User: The target is a ChrR-like cupin domain-containing protein: MPETTREMLTLGGWKELAFEPFRAGVEIHWIRRFESDQPGVALLKYGAGAAVPRHRHEGLETIFVLDGTQSDEAGDYGCGSYVVNAAGTEHSVWSDTGCVVLIQWDRPIRILEEEMA

The starting design is an 80-residue minibinder: QPPVSKERVEELIEEHKEVAEEVKEKLIEQGVSPKRAQKMVDYFLGDVEEAYKKAKKEGDYDYAAKLINNNKDFMMNMAQ

Where is the site?

Reply: It spans target strands carrying Phe22, Arg23 and Trp30, and loops including Arg33 to Ser36 and Pro108 to Glu113. Every structure and effect on binding here is a computational prediction, not a measurement.

User: Is the binder mutant Arg36→Glu + Tyr43→Gln + Asp47→Glu a gain in affinity?

Reply: No, predicted affinity is about unchanged. On helix 2, Gln43 loses tyrosine's contacts with target Arg23 and Pro53. Glu47 keeps the Arg23 salt bridge and adds a hydrogen bond to target Ala24, perhaps compensating. The start remains the running best.

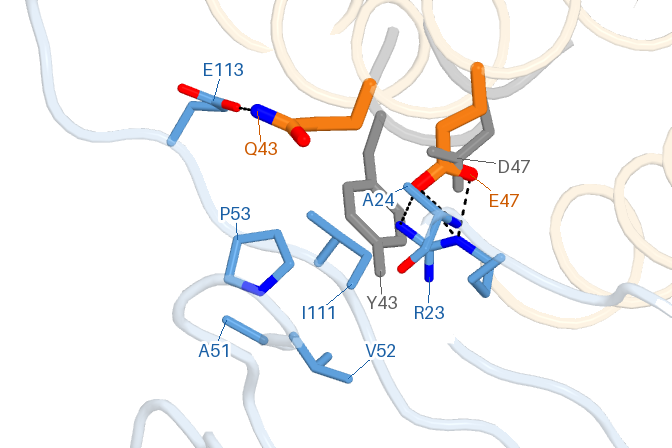
Tyr43→Gln + Asp47→Glu near target Arg23 and Ile111, with old side chains gray, new ones orange and target residues blue. Only one of the repeated predictions is pictured each time, with dashes for its possible hydrogen bonds; the text follows the consensus of the predictions, so the two can differ.

User: How does Val32→Trp + Tyr43→Arg + Leu67→Asp affect the bound state?

Reply: It is predicted to be destabilised, with no reliable pose. Arginine beside target Arg23, or a charge where leucine touched target Phe22, could be responsible.

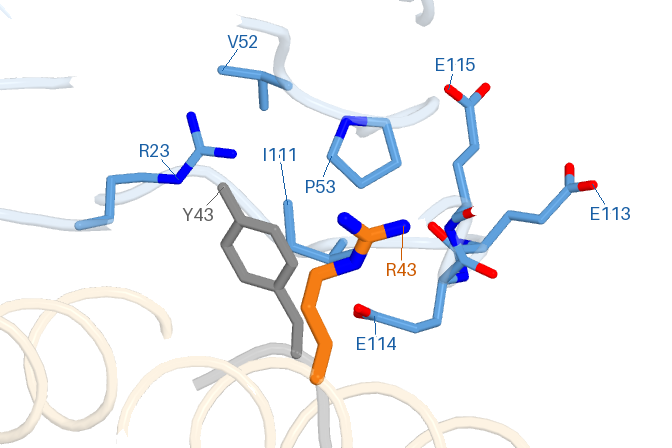
Tyr43→Arg overlaid on the earlier pose, near target Arg23 and Ile111.

User: Does Leu67→Met + Asn77→His enhance binding?

Reply: Yes, predicted binding improves, making this the running best. On helix 3, Met67 still lies against target Pro21, Phe22 and Arg23, and His77 against Phe34 and Pro108. Either may fill its patch more snugly.

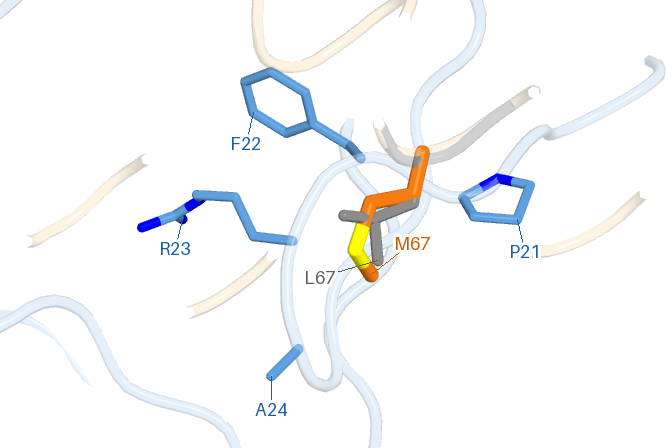
Leu67→Met beside target Pro21, Phe22 and Arg23.

User: Does Asn70→Phe + Asp73→Trp gain affinity?

Reply: No, predicted affinity drops sharply, and the pose becomes uncertain. Asn70 hydrogen-bonded to target Glu20, Trp30 and the Pro21 backbone, while Asp73 paired with Arg33. Bulky aromatics probably cannot replace those polar links.

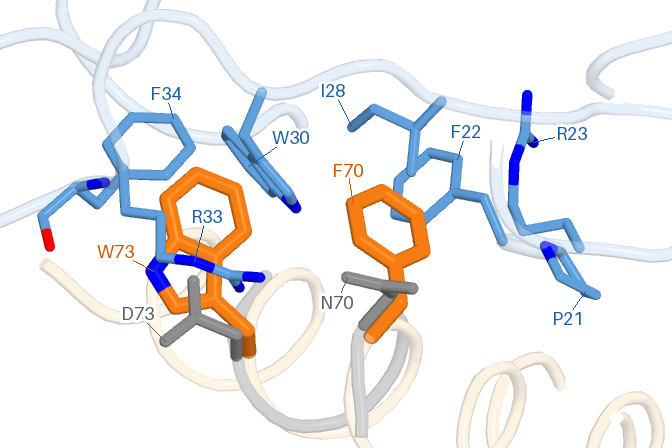
Asn70→Phe + Asp73→Trp overlaid on the earlier pose, near target Trp30 and Arg33.

User: What does Asn71→Ile + Gln80→Leu do to the bound state?

Reply: Its modelled stability is essentially unaltered, so neither edit is kept. Ile71 rests on target Phe22, which asparagine only grazed. Leu80 retains a backbone hydrogen bond to target Arg107.

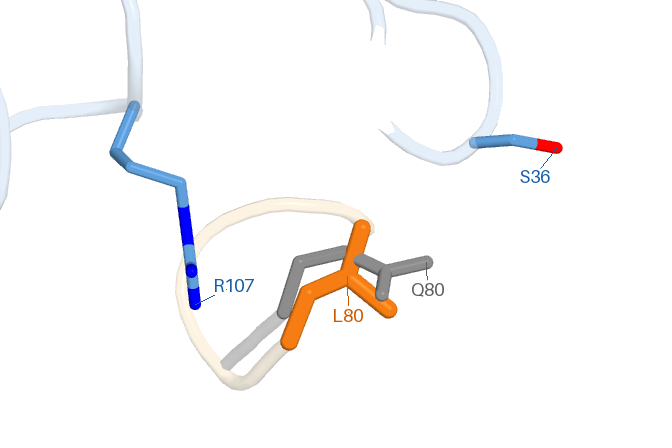
Gln80→Leu near target Ser36 and Arg107.

User: Does Asn70→His + Phe74→Leu strengthen binding?

Reply: No, predicted binding is far weaker, with no dependable pose. Phe74 sat among target Phe22, Phe34, Trp105, Pro108 and Ile109. Leucine may underfill that hydrophobic pocket, and histidine may disrupt Asn70's hydrogen bonds.

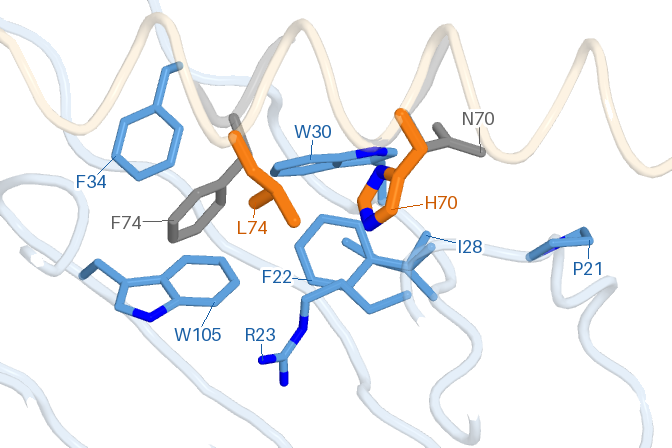
Asn70→His + Phe74→Leu overlaid on the earlier pose, near target Phe22 and Trp30.

User: Is Met40→Val + Lys66→Leu a gain-of-affinity mutant?

Reply: No, computed affinity falls. Position 40 shifts from target Arg110 to Ile111 and Glu113, and Leu66 loses lysine's contact with target Glu20. Binder Met78 also loses its backbone hydrogen bond to Arg110.

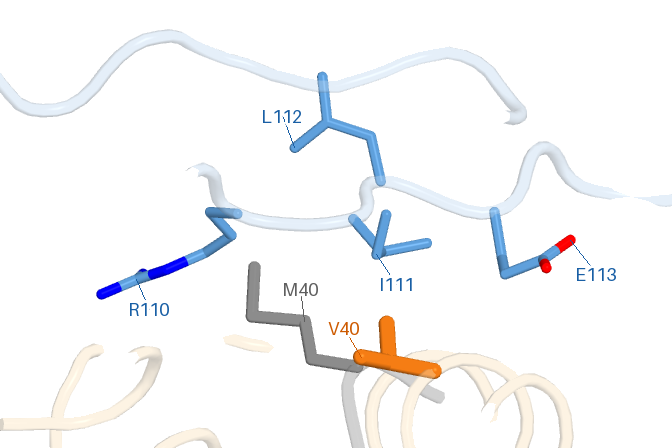
Met40→Val near target Arg110, Ile111 and Glu113.

User: How would you characterise the bound state after Val32→Glu + Tyr43→Met?

Reply: It is predicted to be stabilised, and this becomes the running best. Where valine only brushed target Arg110, the loop residue Glu32 forms salt bridges with both Arg56 and Arg110. Met43 gives up tyrosine's hydrogen bond but still covers target Arg23, Pro53 and Ile111. The charge pairing plausibly helps, though neither edit is tested alone.

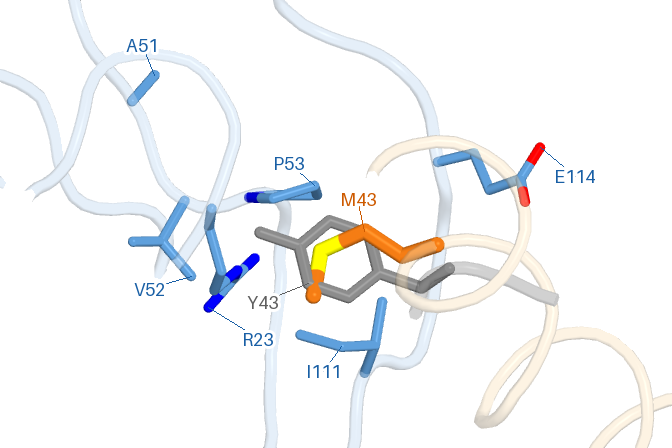
Tyr43→Met beside target Arg23, Pro53 and Ile111.

User: Does Arg36→Asp + Asp73→Glu enhance binding?

Reply: Yes, modelled binding improves, and both edits join the running best. Asp36 makes no lasting contact but removes a positive charge near target Arg56, which may relieve repulsion. Glu73 trades a salt bridge with target Arg33 for packing against Trp30 and Arg33.

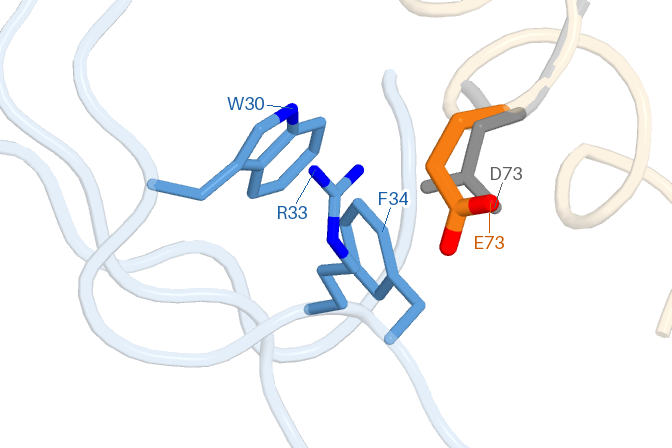
Asp73→Glu beside target Trp30 and Arg33.

User: Does Val41→Tyr + Asn71→Gln + Gln80→Asp raise affinity?

Reply: Yes, predicted affinity improves, giving a new running best. Gln71 keeps the hydrogen bond to target Phe22's backbone and adds packing there. Tyr41 has no stable target contact, and Asp80 only skims target Ser36. Binder Asp36 now reaches target Leu112 and Glu113, so the benefit may be partly indirect.

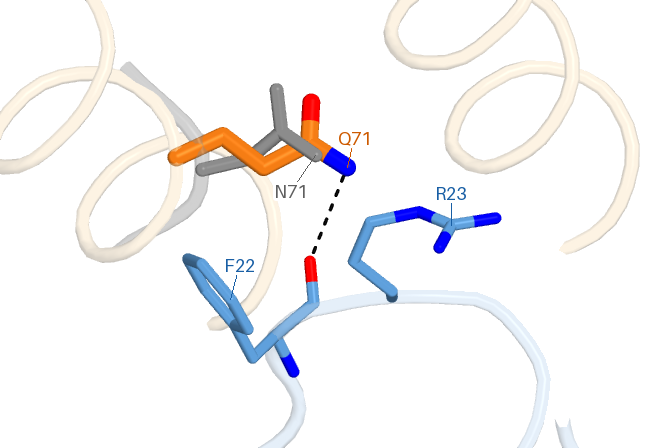
Asn71→Gln beside target Phe22 and Arg23.

User: How does Leu27→Glu + Lys35→Asn + Glu73→Gln affect the bound state?

Reply: It is strongly destabilised in the prediction. Glu27 gains a salt bridge to target Arg110, while Asn35 and Gln73 gain hydrogen bonds to target Glu113 and Phe34 respectively. However, binder Gln30 and Met78 lose their hydrogen bonds to Arg110, which may outweigh those gains.

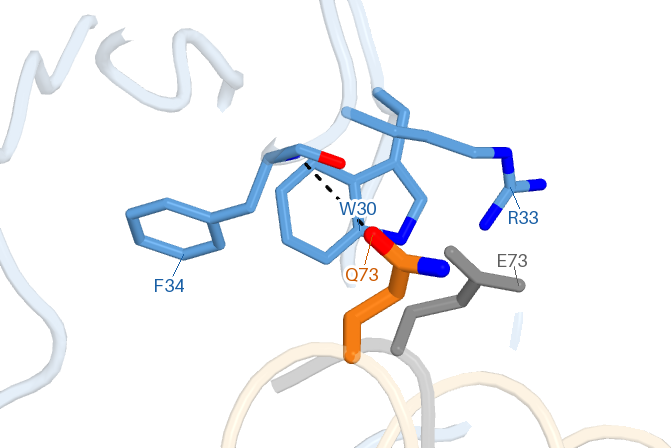
Glu73→Gln beside target Trp30, Arg33 and Phe34.

User: Does Asp47→Pro + Phe74→Tyr improve binding?

Reply: No, expected binding is much weaker. Pro47 loses aspartate's hold on target Arg23 and Ala24, and proline tends to distort helices. Tyr74 stays in the pocket and hydrogen-bonds to target Ile109's backbone, so its own effect is unclear.

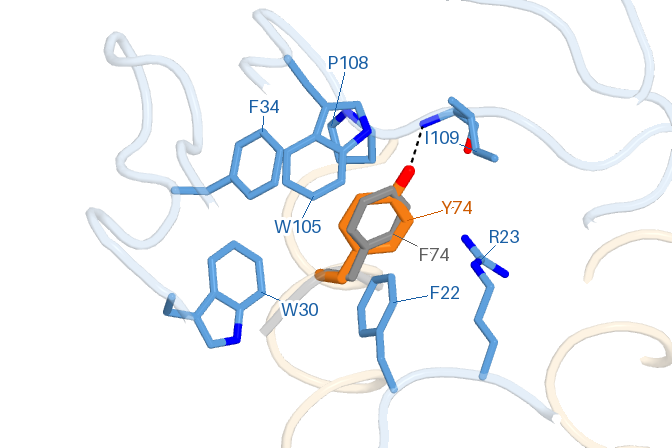
Phe74→Tyr among target Phe22, Phe34, Trp105 and Ile109.

User: Is Phe74→Arg + His77→Asn a gain in affinity?

Reply: No, computed affinity falls steeply, and no trustworthy pose emerges. Burying arginine in the hydrophobic pocket is probably costly, and asparagine may weaken the packing His77 made with target Phe34, Glu35 and Pro108.

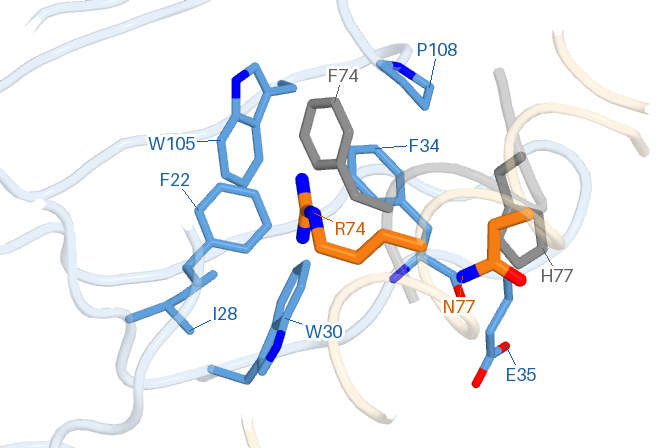
Phe74→Arg + His77→Asn overlaid on the earlier pose, near target Phe34 and Trp105.

User: What is the impact of Lys39→Arg + Met43→Ala + Lys66→His on the bound state?

Reply: It is predicted to be greatly destabilised. Arg39 loses lysine's packing along target Ile111 to Glu113, and the small Ala43 reaches only Ile111. His66 keeps lysine's partners, which suggests the trouble lies on helix 2.

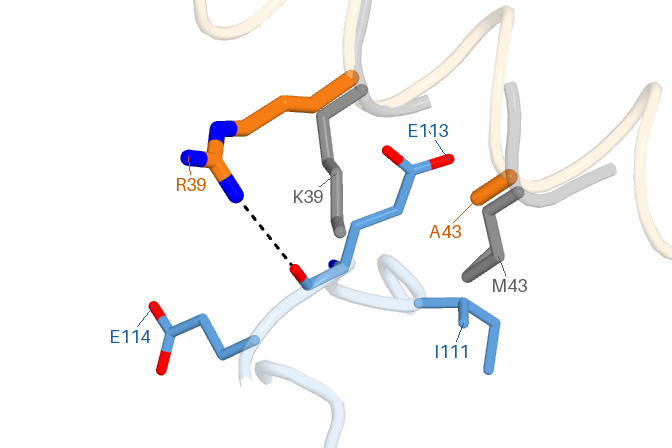
Lys39→Arg + Met43→Ala near target Ile111 and Glu113, with the old binder overlaid on the new pose.

User: Does Asp36→Glu + Leu45→Met enhance binding?

Reply: No, predicted binding is greatly reduced. The longer Glu36 loses aspartate's contacts with target Leu112 and the Glu113 backbone, and binder Lys39 and Met40 leave target Ile111. Position 45 has no steady target contact either way, but could act through the fold.

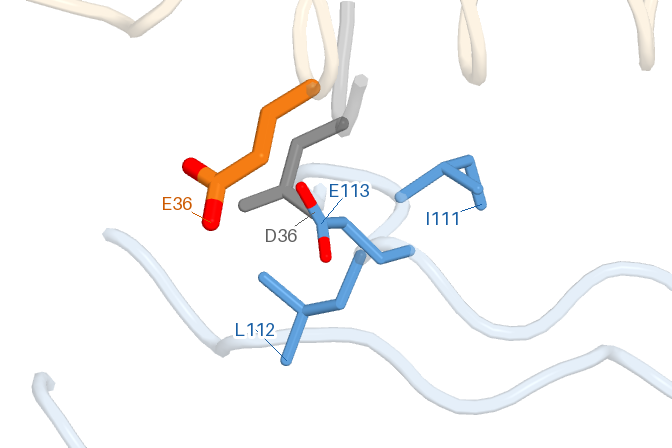
Asp36→Glu near target Ile111, Leu112 and Glu113.

User: Does Met43→Trp + Met78→Tyr gain affinity?

Reply: No, modelled affinity is far lower. Both rings reach target Ile109, but position 43 loses target Pro53 and position 78 its backbone bond to Arg110. Binder Glu32 also parts from target Arg56, so the added bulk may displace neighbouring contacts.

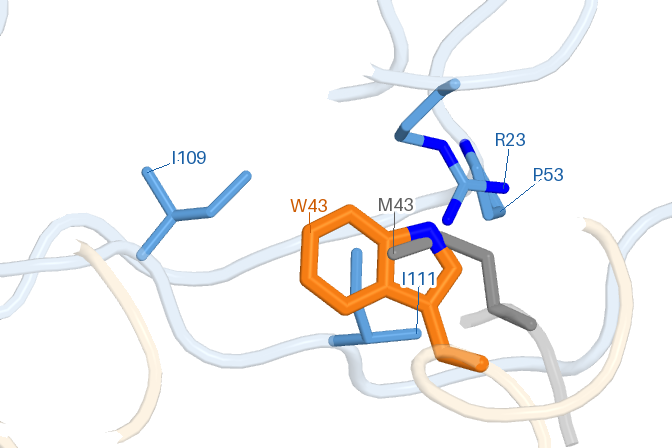
Met43→Trp near target Arg23, Pro53 and Ile109.

User: How does the bound state respond to Glu32→Ser + Gln71→Trp?

Reply: A large destabilisation is predicted. The short, neutral Ser32 loses the salt bridges to target Arg56 and Arg110. Trp71 leans on target Arg23, giving up glutamine's hydrogen bond and packing with Phe22.

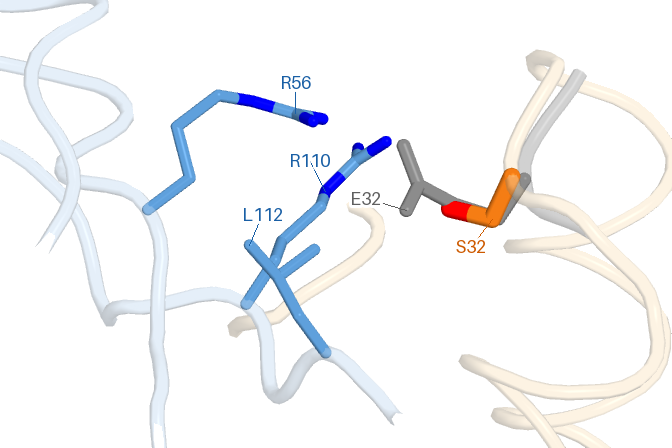
Glu32→Ser near target Arg56 and Arg110.

User: Does Tyr41→Val + His77→Asn strengthen binding?

Reply: No, restoring these starting residues reduces predicted binding. Asn77 still touches target Phe34 but loses the hydrogen bond to its backbone and the packing against Glu35 and Pro108. Val41, like tyrosine, lacks a steady target contact, though an indirect effect is possible.

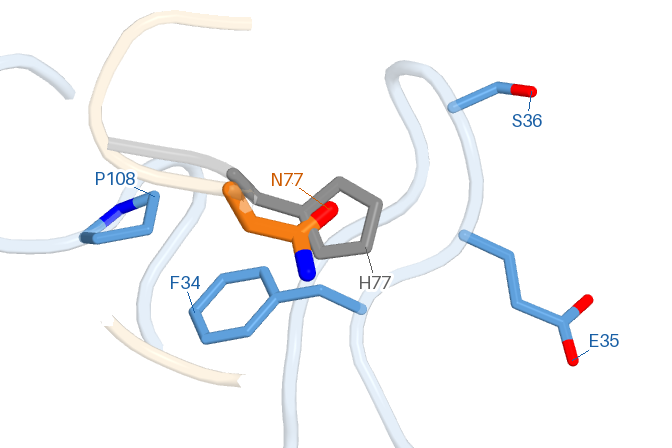
His77→Asn beside target Phe34, Glu35 and Pro108.

User: Which design is best overall?

Reply: The one carrying Val32→Glu + Arg36→Asp + Val41→Tyr + Tyr43→Met + Leu67→Met + Asn71→Gln + Asp73→Glu + Asn77→His + Gln80→Asp. It is predicted to bind far better than the start, with a confidently modelled interface.

Its sequence is: QPPVSKERVEELIEEHKEVAEEVKEKLIEQGESPKDAQKMYDMFLGDVEEAYKKAKKEGDYDYAAKMINNQKEFMMHMAD

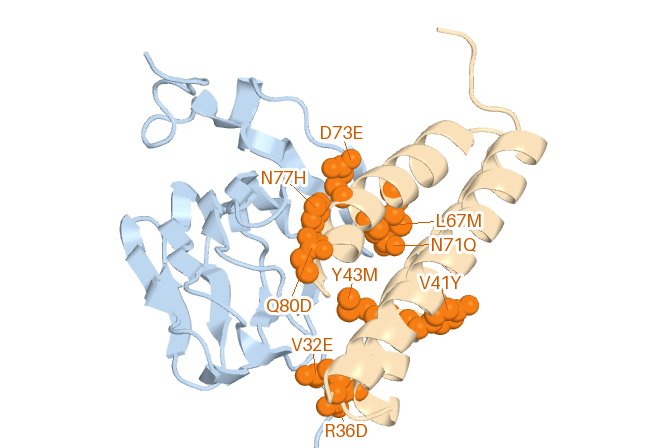
The final complex, with the target pale blue, the binder pale orange and side chains that differ from the start as orange spheres.

User: What does this target want from a binder?

Reply: The edits come in groups, so single-position preferences are inferences. On binder helix 3, the predictions favor Phe74 in the hydrophobic pocket, a small hydrogen-bonding Asn70, Met67 and Gln71 against target Phe22, and His77 against target Phe34.

Elsewhere they favor acidic side chains facing target arginines: binder Glu32 for Arg56 and Arg110, and binder Asp47 for Arg23. A flexible, medium-sized Met43 suits target Pro53 and Ile111, while binder Asp36 and Lys39 line the target loop around Leu112.

They disfavor mutants with rings at binder position 70, leucine or arginine at 74, alanine or tryptophan at 43, or proline at 47. New contacts alone are no guarantee: several of the weakest predicted binders gain some while losing the hydrogen bond between binder Gln30 and target Arg110.